Mutating a nanobody against a DUF7716 domain-containing protein

Target, a DUF7716 domain-containing protein from Burkholderiaceae: MPTIPATTASLKHILEHPGDFHGWLCLPQTPWTLDTEAAFIEDAANTEAATPPTTAPHPDWRVTLNSATIEDIVINAHDQVDEPTATQLFDAFVFYIDNQDFILL

Starting nanobody, numbered sequentially along the chain: EVQLVESGGGLVQPGRSLTLSCAASGFISSSDVMGWYRQAPGKQRELVAAIGSERISYADSVKGRFTISRDNAKNSIYLQMNSLRPEDTALYYCAAFVDLEQRFVLYWGQGTQVTVSS

The predicted pose of the binder on its target:
């Protein structure tokens, strides 16, 4: 099993602490779970937050959403329910990836 | 700050071999992922090979022909390219994913041109 770098975190932890992370979220290929390890990446040559990096560290990882978008997803979930569960946050994240829109909880 | 310098590109005939080198300056841990990417004219930059502490990855188009290796003492990676084809023609970039606690910072070299032509 590959050693996971110190800068990875579970998808659960990221969704529960969205303000703690900066950059673009990279994930391995689907299927994802709350336990999926993920990492954030910034391209040193491209400092614009709206422009995703063109690559991830491995071919089986992909660049998904920037941290600001992830934070918006979590804020939106909290606007709909008082204390969204980790599963609800995960469903909101996956829905946004699939639909580029916020889930109805 | 990290700087990456590629070398070893050139013009070669199909079926021949080349070795690319990338030397890193600045602090890079032996556990930081490094890799080779390439960009042909009019195309997006694509992964060729990546090497981490315990894992090597290759693009399907180069498996069996290209080999990435790492010399941690020299802070360098290499790409051995065998059985070169015209479609391997591209600007080849070295990249490093440097671990900065809560994120990776991606650094690029300036690129070295590989041209495969009869």
């Amino acid at each position: 099993m590959p050693t996971i770098p110190a800068t990875t975190a579970s998808l659960k932890h990221i969704l529960e602490h969205p303000g703690d992370f900066h950059g673009w979220l990279c994930l391995p290929q689907t299927p994802w779970t709350l336990d999926t390890e993920a990492a954030f990446i910034e391209d040193a040559a491209n400092t614009e937050a709206a422009t995703p990096p063109t690559t991830a560290p491995h071919p089986d990882w992909r660049v998904t959403l920037n941290s600001a978008t992830i934070e918006d997803i979590v804020i939106n979930a909290h606007d709909q329910v008082d204390e969204p569960t980790a599963t609800q946050l995960f469903d909101a994240f996956v829905f946004y990836i699939d639909n580029q829109d916020f889930i109805l909880l | 700050e990290v700087q990456l310098v590629e070398s070893g590109g050139g013009l070669v005939q199909p079926g021949r071999s080349l070795t690319l080198s990338c030397a890193a300056s600045g602090f890079i841990s032996s556990s930081d992922v490094m890799g080779w990417y390439r960009q042909a004219p009019g195309k997006q930059r694509e992964l060729v090979a990546a090497i981490g502490s315990e894992r090597i990855s290759y693009a399907d188009s180069v498996k069996g022909r290209f080999t990435i290796s790492r010399d941690n003492a020299k802070n360098s990676i290499y790409l051995q390219m065998n059985s070169l084809r015209p479609e391997d023609t591209a600007l080849y970039y070295c990249a490093a994913f440097v671990d900065l606690e809560q994120r990776f910072v991606l650094y690029w070299g300036q690129g070295t041109q590989v041209t495969v032509s009869s």

All structures and binding changes described here were computed, not measured.

In the first step, serine in place of the binder's Arg55 and lysine in place of Phe104 were predicted to leave it a poorer binder than the starting design, which remained the baseline. Arg55 in CDR2 had formed a salt bridge with target Asp60, while Phe104 in CDR3 had rested against target Ala39. Losing either the charge pair or the aromatic ring could have hurt, but the variant could not be placed reliably on the target.

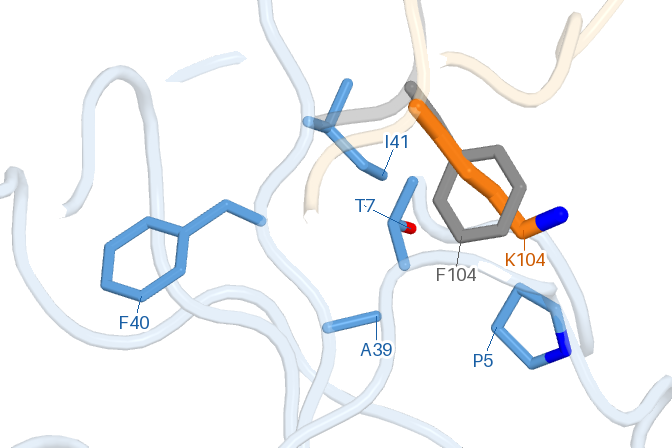
Lysine in place of Phe104 near target Ala39, Phe40 and Ile41, with the old side chain gray, the new one orange and target residues blue. Dashes in these pictures mark polar contacts in a single prediction; the text counts only contacts that most of the models share.

Aspartate in place of Phe97 and isoleucine in place of Phe104 made for a worse predicted binder. The ring of Phe97, in CDR3, had lain against target Ile41, Thr55, Ala56 and Pro57. That largely nonpolar patch would probably suit a carboxylate badly, although the new pose was uncertain and neither mutation was tested alone.

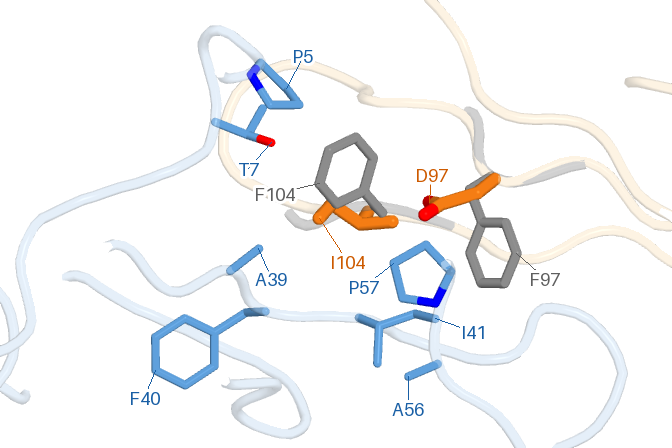
Isoleucine in place of Phe104 and aspartate in place of Phe97, laid onto the baseline pose near target Ala39, Ile41 and Pro57.

The expected effect on affinity of arginine in place of Glu54 and tyrosine in place of Phe97 was detrimental. Glu54 in CDR2 had made no steady contact, and the variant gave no dependable binding geometry. A hydroxyl may have fitted poorly where Phe97 met the target, but the charge reversal could also have mattered.

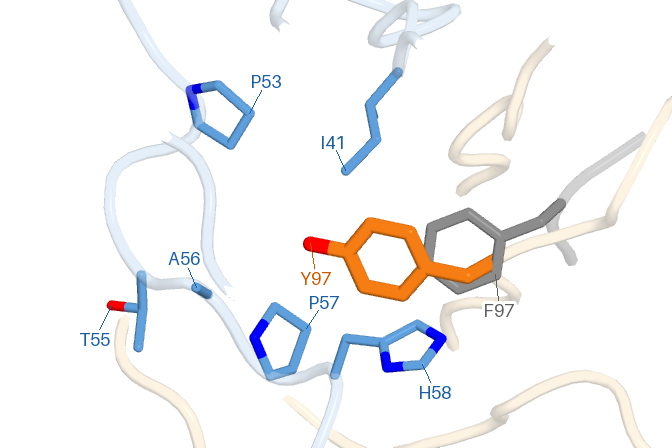
Tyrosine in place of Phe97, beside target Ile41, Thr55, Ala56 and Pro57.

Computationally, the binder carrying leucine in place of Phe97 and arginine in place of Asp99 bound less well than the baseline. Leucine offered less surface to the nonpolar patch, and arginine put a long, positive side chain where Asp99 had met target Thr7. Either might have disturbed CDR3, though the new contacts could not be assigned.

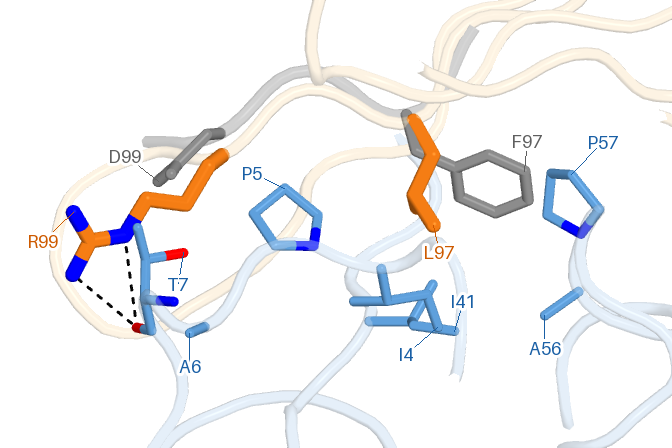
Leucine in place of Phe97 and arginine in place of Asp99, with target Thr7, Ile41 and Pro57.

Next came methionine in place of Val33 and glycine in place of Leu100. Predicted binding was enhanced, and this became the baseline. In CDR1, Val33 had only grazed target Pro57, whereas the longer methionine settled against it. Position 100 in CDR3 just brushed target Thr7 before and after. The added nonpolar contact was a plausible explanation, though glycine may also have let the loop bend more easily.

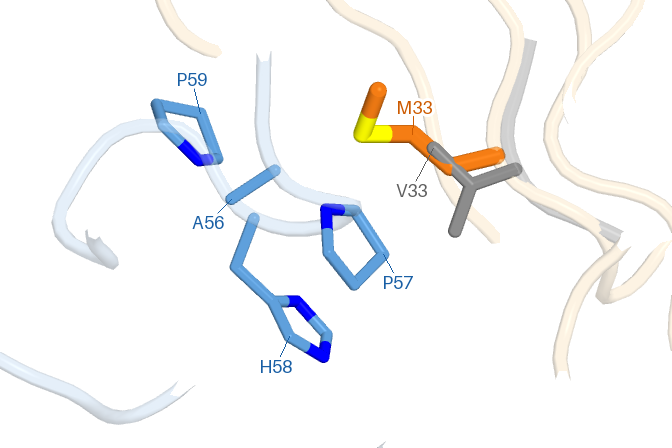
Methionine in place of Val33, next to target Pro57 and Pro59.

Against this baseline, tyrosine in place of Met33 and methionine in place of Leu106 were predicted to give a far poorer binder. Met33 had supplied the contact with target Pro57, and the backbone of Leu106 in CDR3 had hydrogen-bonded to that of target Glu42 and Ala44. Methionine can make the same backbone bonds, so I suspected side-chain fit at one site or both, but had no trustworthy pose to check.

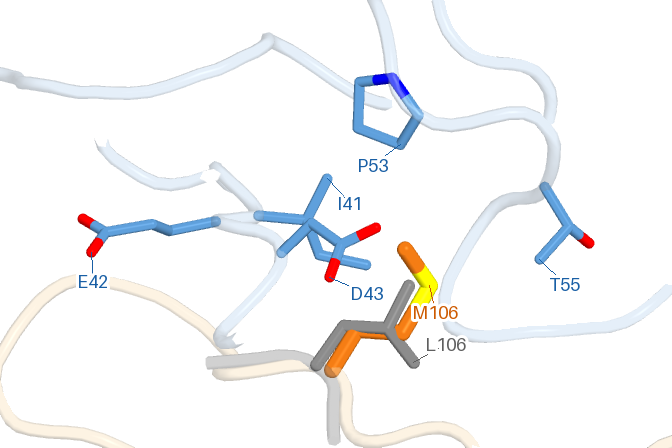
Methionine in place of Leu106, near target Ile41, Glu42, Asp43 and Thr55.

Leucine in place of Phe97 and phenylalanine in place of Leu106 made for a much worse modelled binder. The swap took a ring away from the patch around target Ile41 and put one where the binder's backbone paired with the target's. Composition was unchanged, suggesting that the position of the bulk mattered, although the resulting complex was too uncertain to interpret.

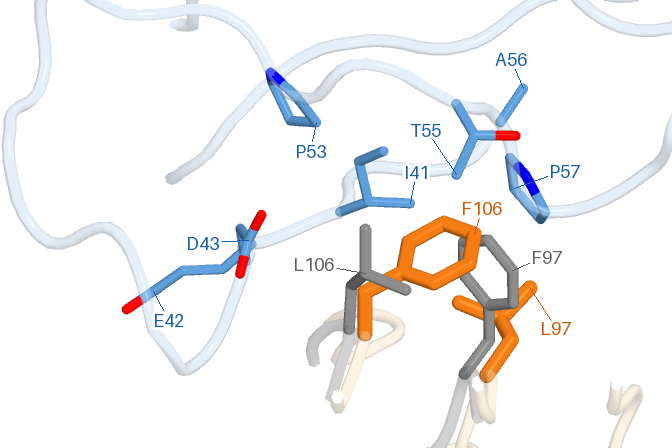
Phenylalanine in place of Leu106 and leucine in place of Phe97, with target Ile41, Asp43, Thr55 and Pro57.

For leucine in place of Phe97 with arginine in place of Leu106, the expected effect on affinity was strongly detrimental. Target Glu42 and Asp43 offered negative charge near binder position 106, yet no convincing pose emerged. Arginine may have been hard to accommodate beside the paired backbones, but its effect could not be separated from the loss of the Phe97 ring.

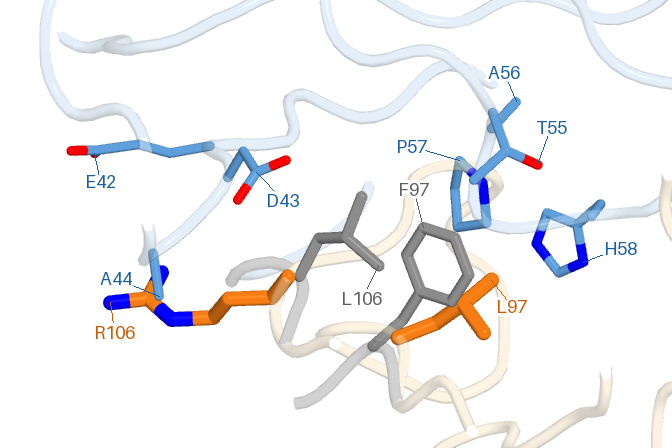
Arginine in place of Leu106 and leucine in place of Phe97, laid onto the baseline pose near target Glu42, Asp43 and Pro57.

The binder carrying leucine in place of Gln102 and isoleucine in place of Val105 was computed to bind more favorably than the baseline, and replaced it. In CDR3, Gln102 had skimmed target Asp20, Phe21 and Phe40; leucine kept these glancing contacts and also brushed Ala6 and Thr7. Ile105 lay against target Ala44 as valine had, and neighboring Leu106 regained a contact with target Thr55 seen in the starting design. Extra nonpolar surface may have helped seat the loop.

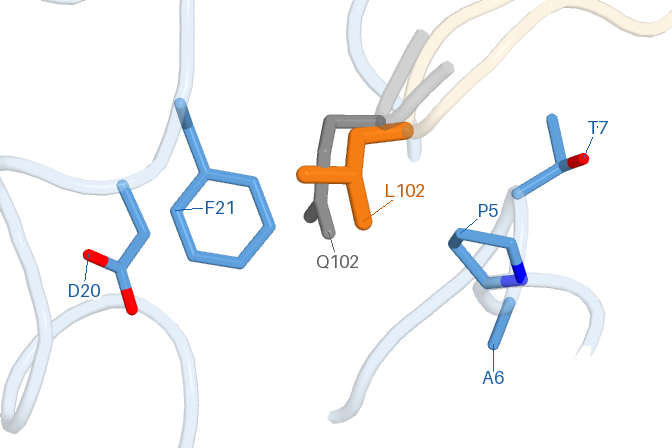
Leucine in place of Gln102, near target Ala6, Thr7, Asp20 and Phe21.

The next step examined serine in place of Asp99 and tyrosine in place of Phe104. Predicted binding was enhanced, and both were carried forward. Ser99 still touched target Thr7 but lost the aspartate's hydrogen bond to it. Tyr104 kept the contacts phenylalanine had by then made with target Thr7, Ala39, Ile41 and Pro57, along with backbone bonds to Phe40 and Glu42.

The gains lay between the mutations. Binder Glu101 reached target Ile4, and binder Leu102 and Arg103 formed backbone hydrogen bonds with target Ala6 and Thr7, respectively, although framework Leu47 lost touch with target Pro59. The pair seemed to act indirectly, by settling CDR3 against the target's N-terminal loop.

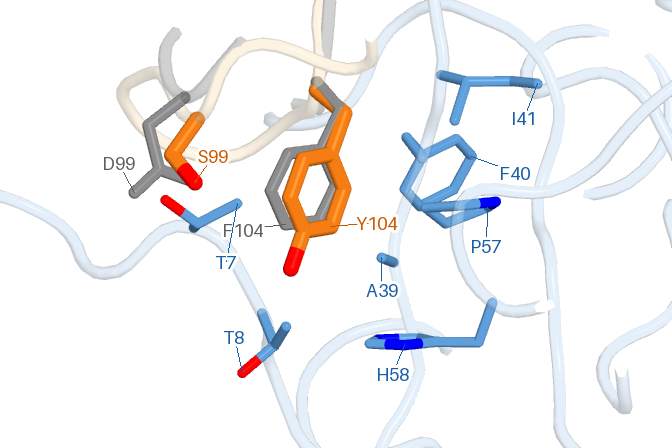
Tyrosine in place of Phe104 and serine in place of Asp99, with target Thr7, Ala39, Ile41 and Pro57.

Valine in place of Met33 and glycine in place of Ile105 were predicted to leave a far poorer binder than the new baseline. Met33 had spanned target Pro57 and Pro59, and Ile105 had leaned on target Ala44. The variant found no reliable placement. Since the starting design had docked with valine at 33, I suspected that glycine loosened the paired stretch of CDR3, perhaps compounded by valine's shorter reach.

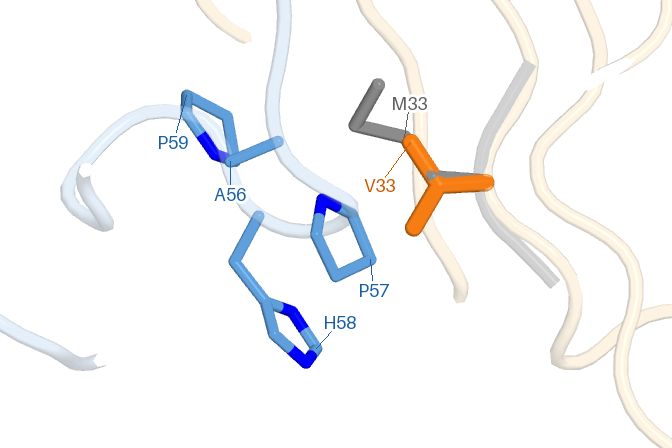
Valine in place of Met33, laid onto the baseline pose beside target Pro57 and Pro59.

Leucine in place of Gly100 and valine in place of Arg103 made for a worse predicted binder. Both positions lost their backbone hydrogen bonds to target Thr7. Val103 lay against target Phe40, Ile41 and Glu42, but could not replace arginine's salt bridge to Glu42. Binder Glu101 also came away from target Ile4 and Pro5, and binder Leu102 from Pro5, suggesting a looser hold on the whole N-terminal segment.

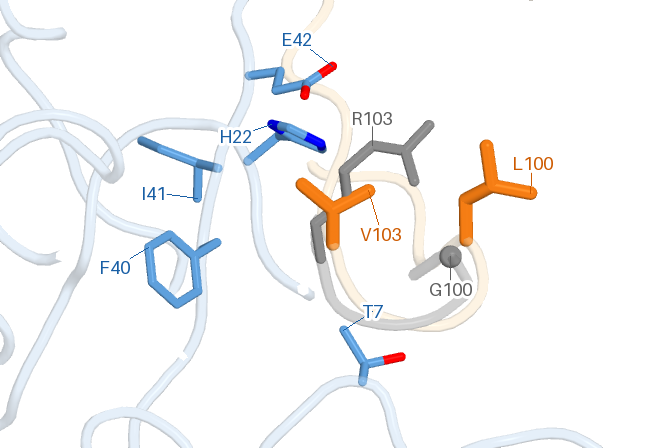
Valine in place of Arg103 and leucine in place of Gly100, with target Thr7, Phe40 and Glu42.

The expected effect of serine in place of Glu101 and threonine in place of Arg103 was to lower affinity. Glu101 had rested on target Ile4 and Pro5, whereas the shorter serine only grazed Pro5 and Ala6. Thr103 stayed against target Phe40 and hydrogen-bonded to its backbone, but lost the Glu42 salt bridge and the backbone bond to Thr7. The new bond apparently did not make up for these losses.

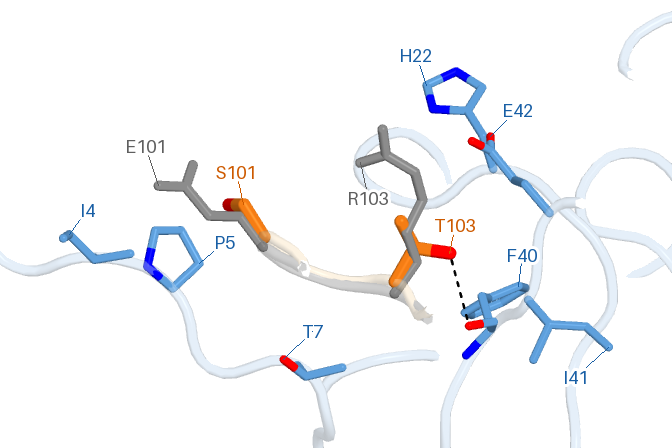
Threonine in place of Arg103 and serine in place of Glu101, with target Ile4, Pro5, Phe40 and Glu42.

Computationally, the binder with leucine in place of Phe97 and isoleucine in place of Leu106 bound less favorably than the baseline. Leu97 retained only target Pro57, giving up Ile41, Thr55 and Ala56. Ile106 preserved the backbone bonds but touched target Ile41 instead of Asp43. Binder Ser57, Glu101 and Tyr104 also lost contact with target Pro59, Ile4 and Ile41, respectively. This fitted the idea that leucine underfilled the site at 97, without clearing isoleucine of blame.

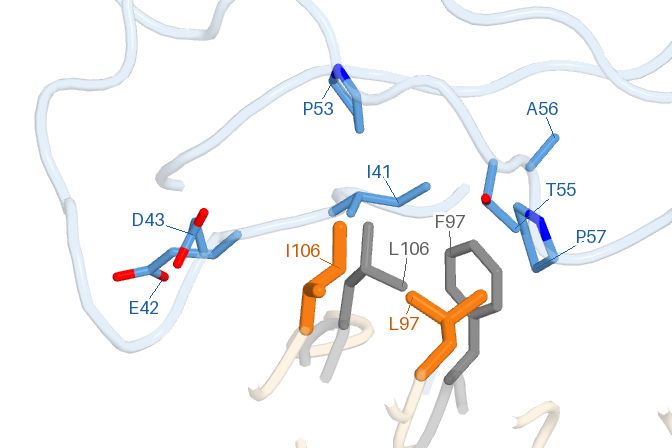
Isoleucine in place of Leu106 and leucine in place of Phe97, near target Ile41, Asp43 and Pro57.

Then came tyrosine in place of Leu102 and asparagine in place of Arg103, which diminished predicted binding. Tyr102 kept leucine's contact with target Phe21 but lost Pro5 and the backbone bond to Ala6. Asn103 stayed on target Phe40, traded the Glu42 salt bridge for a hydrogen bond, and lost the backbone bond to Thr7. With binder Ser99 and Glu101 also leaving target Thr7 and Ile4, CDR3 seemed to have peeled away from the N-terminal loop.

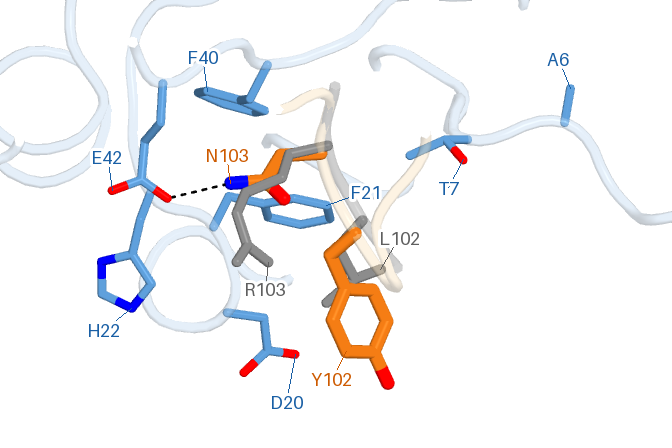
Tyrosine in place of Leu102 and asparagine in place of Arg103, with target Ala6, Phe21, Phe40 and Glu42.

Aspartate in place of Phe97 and proline in place of Tyr104 were predicted to leave a far poorer binder. No credible pose was obtained, but chemistry suggested a problem with each. Aspartate brought charge to the nonpolar patch, while proline removed a ring and the amide hydrogen available for backbone pairing along target Phe40 to Glu42.

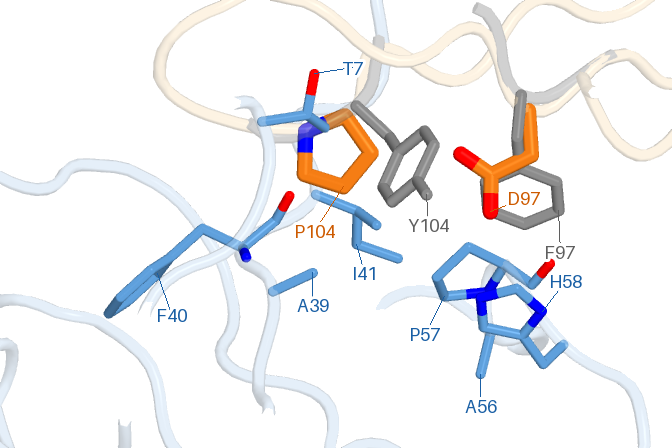
Proline in place of Tyr104 and aspartate in place of Phe97, laid onto the baseline pose near target Phe40, Ile41 and Pro57.

Tyrosine in place of Arg103 and asparagine in place of Leu106 made for a much worse modelled binder. Tyrosine could not supply the salt bridge to target Glu42, and asparagine put a polar amide where leucine had lain against target Asp43. Both may have contributed, but the variant's position was too uncertain to show how.

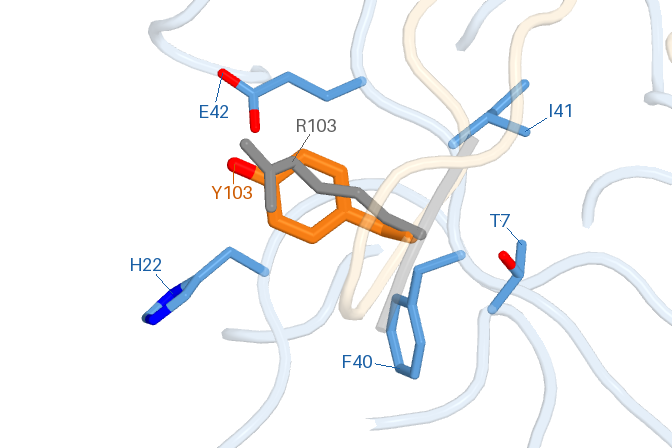
Tyrosine in place of Arg103, laid onto the baseline pose near target Thr7, Phe40 and Glu42.

The best design thus carried Met33, Ser99, Gly100, Leu102, Tyr104 and Ile105. It was predicted to bind far better than the start, with moderate confidence in the modelled interface.

Final nanobody: EVQLVESGGGLVQPGRSLTLSCAASGFISSSDMMGWYRQAPGKQRELVAAIGSERISYADSVKGRFTISRDNAKNSIYLQMNSLRPEDTALYYCAAFVSGELRYILYWGQGTQVTVSS

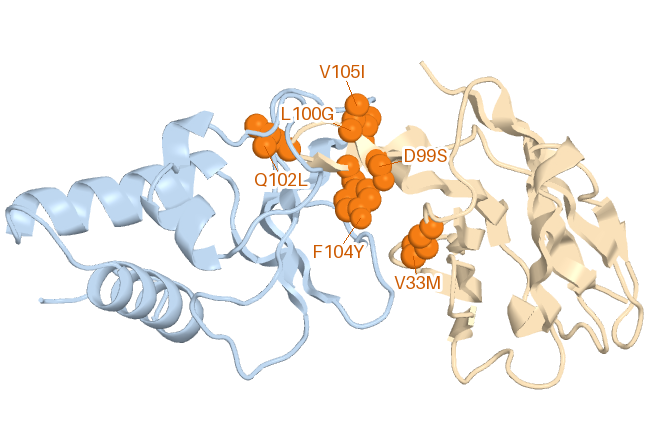
The whole final complex, with the target pale blue, the binder pale orange and side chains that differ from the start as orange spheres.

Overall, the predictions favored a CDR3 that paired its backbone with the target's: binder positions 104 and 106 with target Phe40, Glu42 and Ala44, and positions 102 and 103 with target Ala6 and Thr7. Along this loop they favored phenylalanine at 97 and an aromatic ring at 104 against target Ile41 and Pro57, arginine at 103 for target Glu42, and aliphatic side chains at 102, 105 and 106. Small residues at 99 and 100, with glutamate at 101, accompanied the fullest contact with the target's N-terminal loop.

Outside CDR3, the favored design laid Met33 across target Pro57 and Pro59 and kept Arg55 paired with target Asp60. Framework Tyr37 and Trp108 hydrogen-bonded to target Thr55 and Asp43, respectively, though neither was varied. The predictions argued against replacing Phe97, Arg103 or Leu106, even conservatively at 97 and 106, and against proline at 104 or glycine at 105. Because the mutations always came in pairs, each of these single-position preferences remained an inference.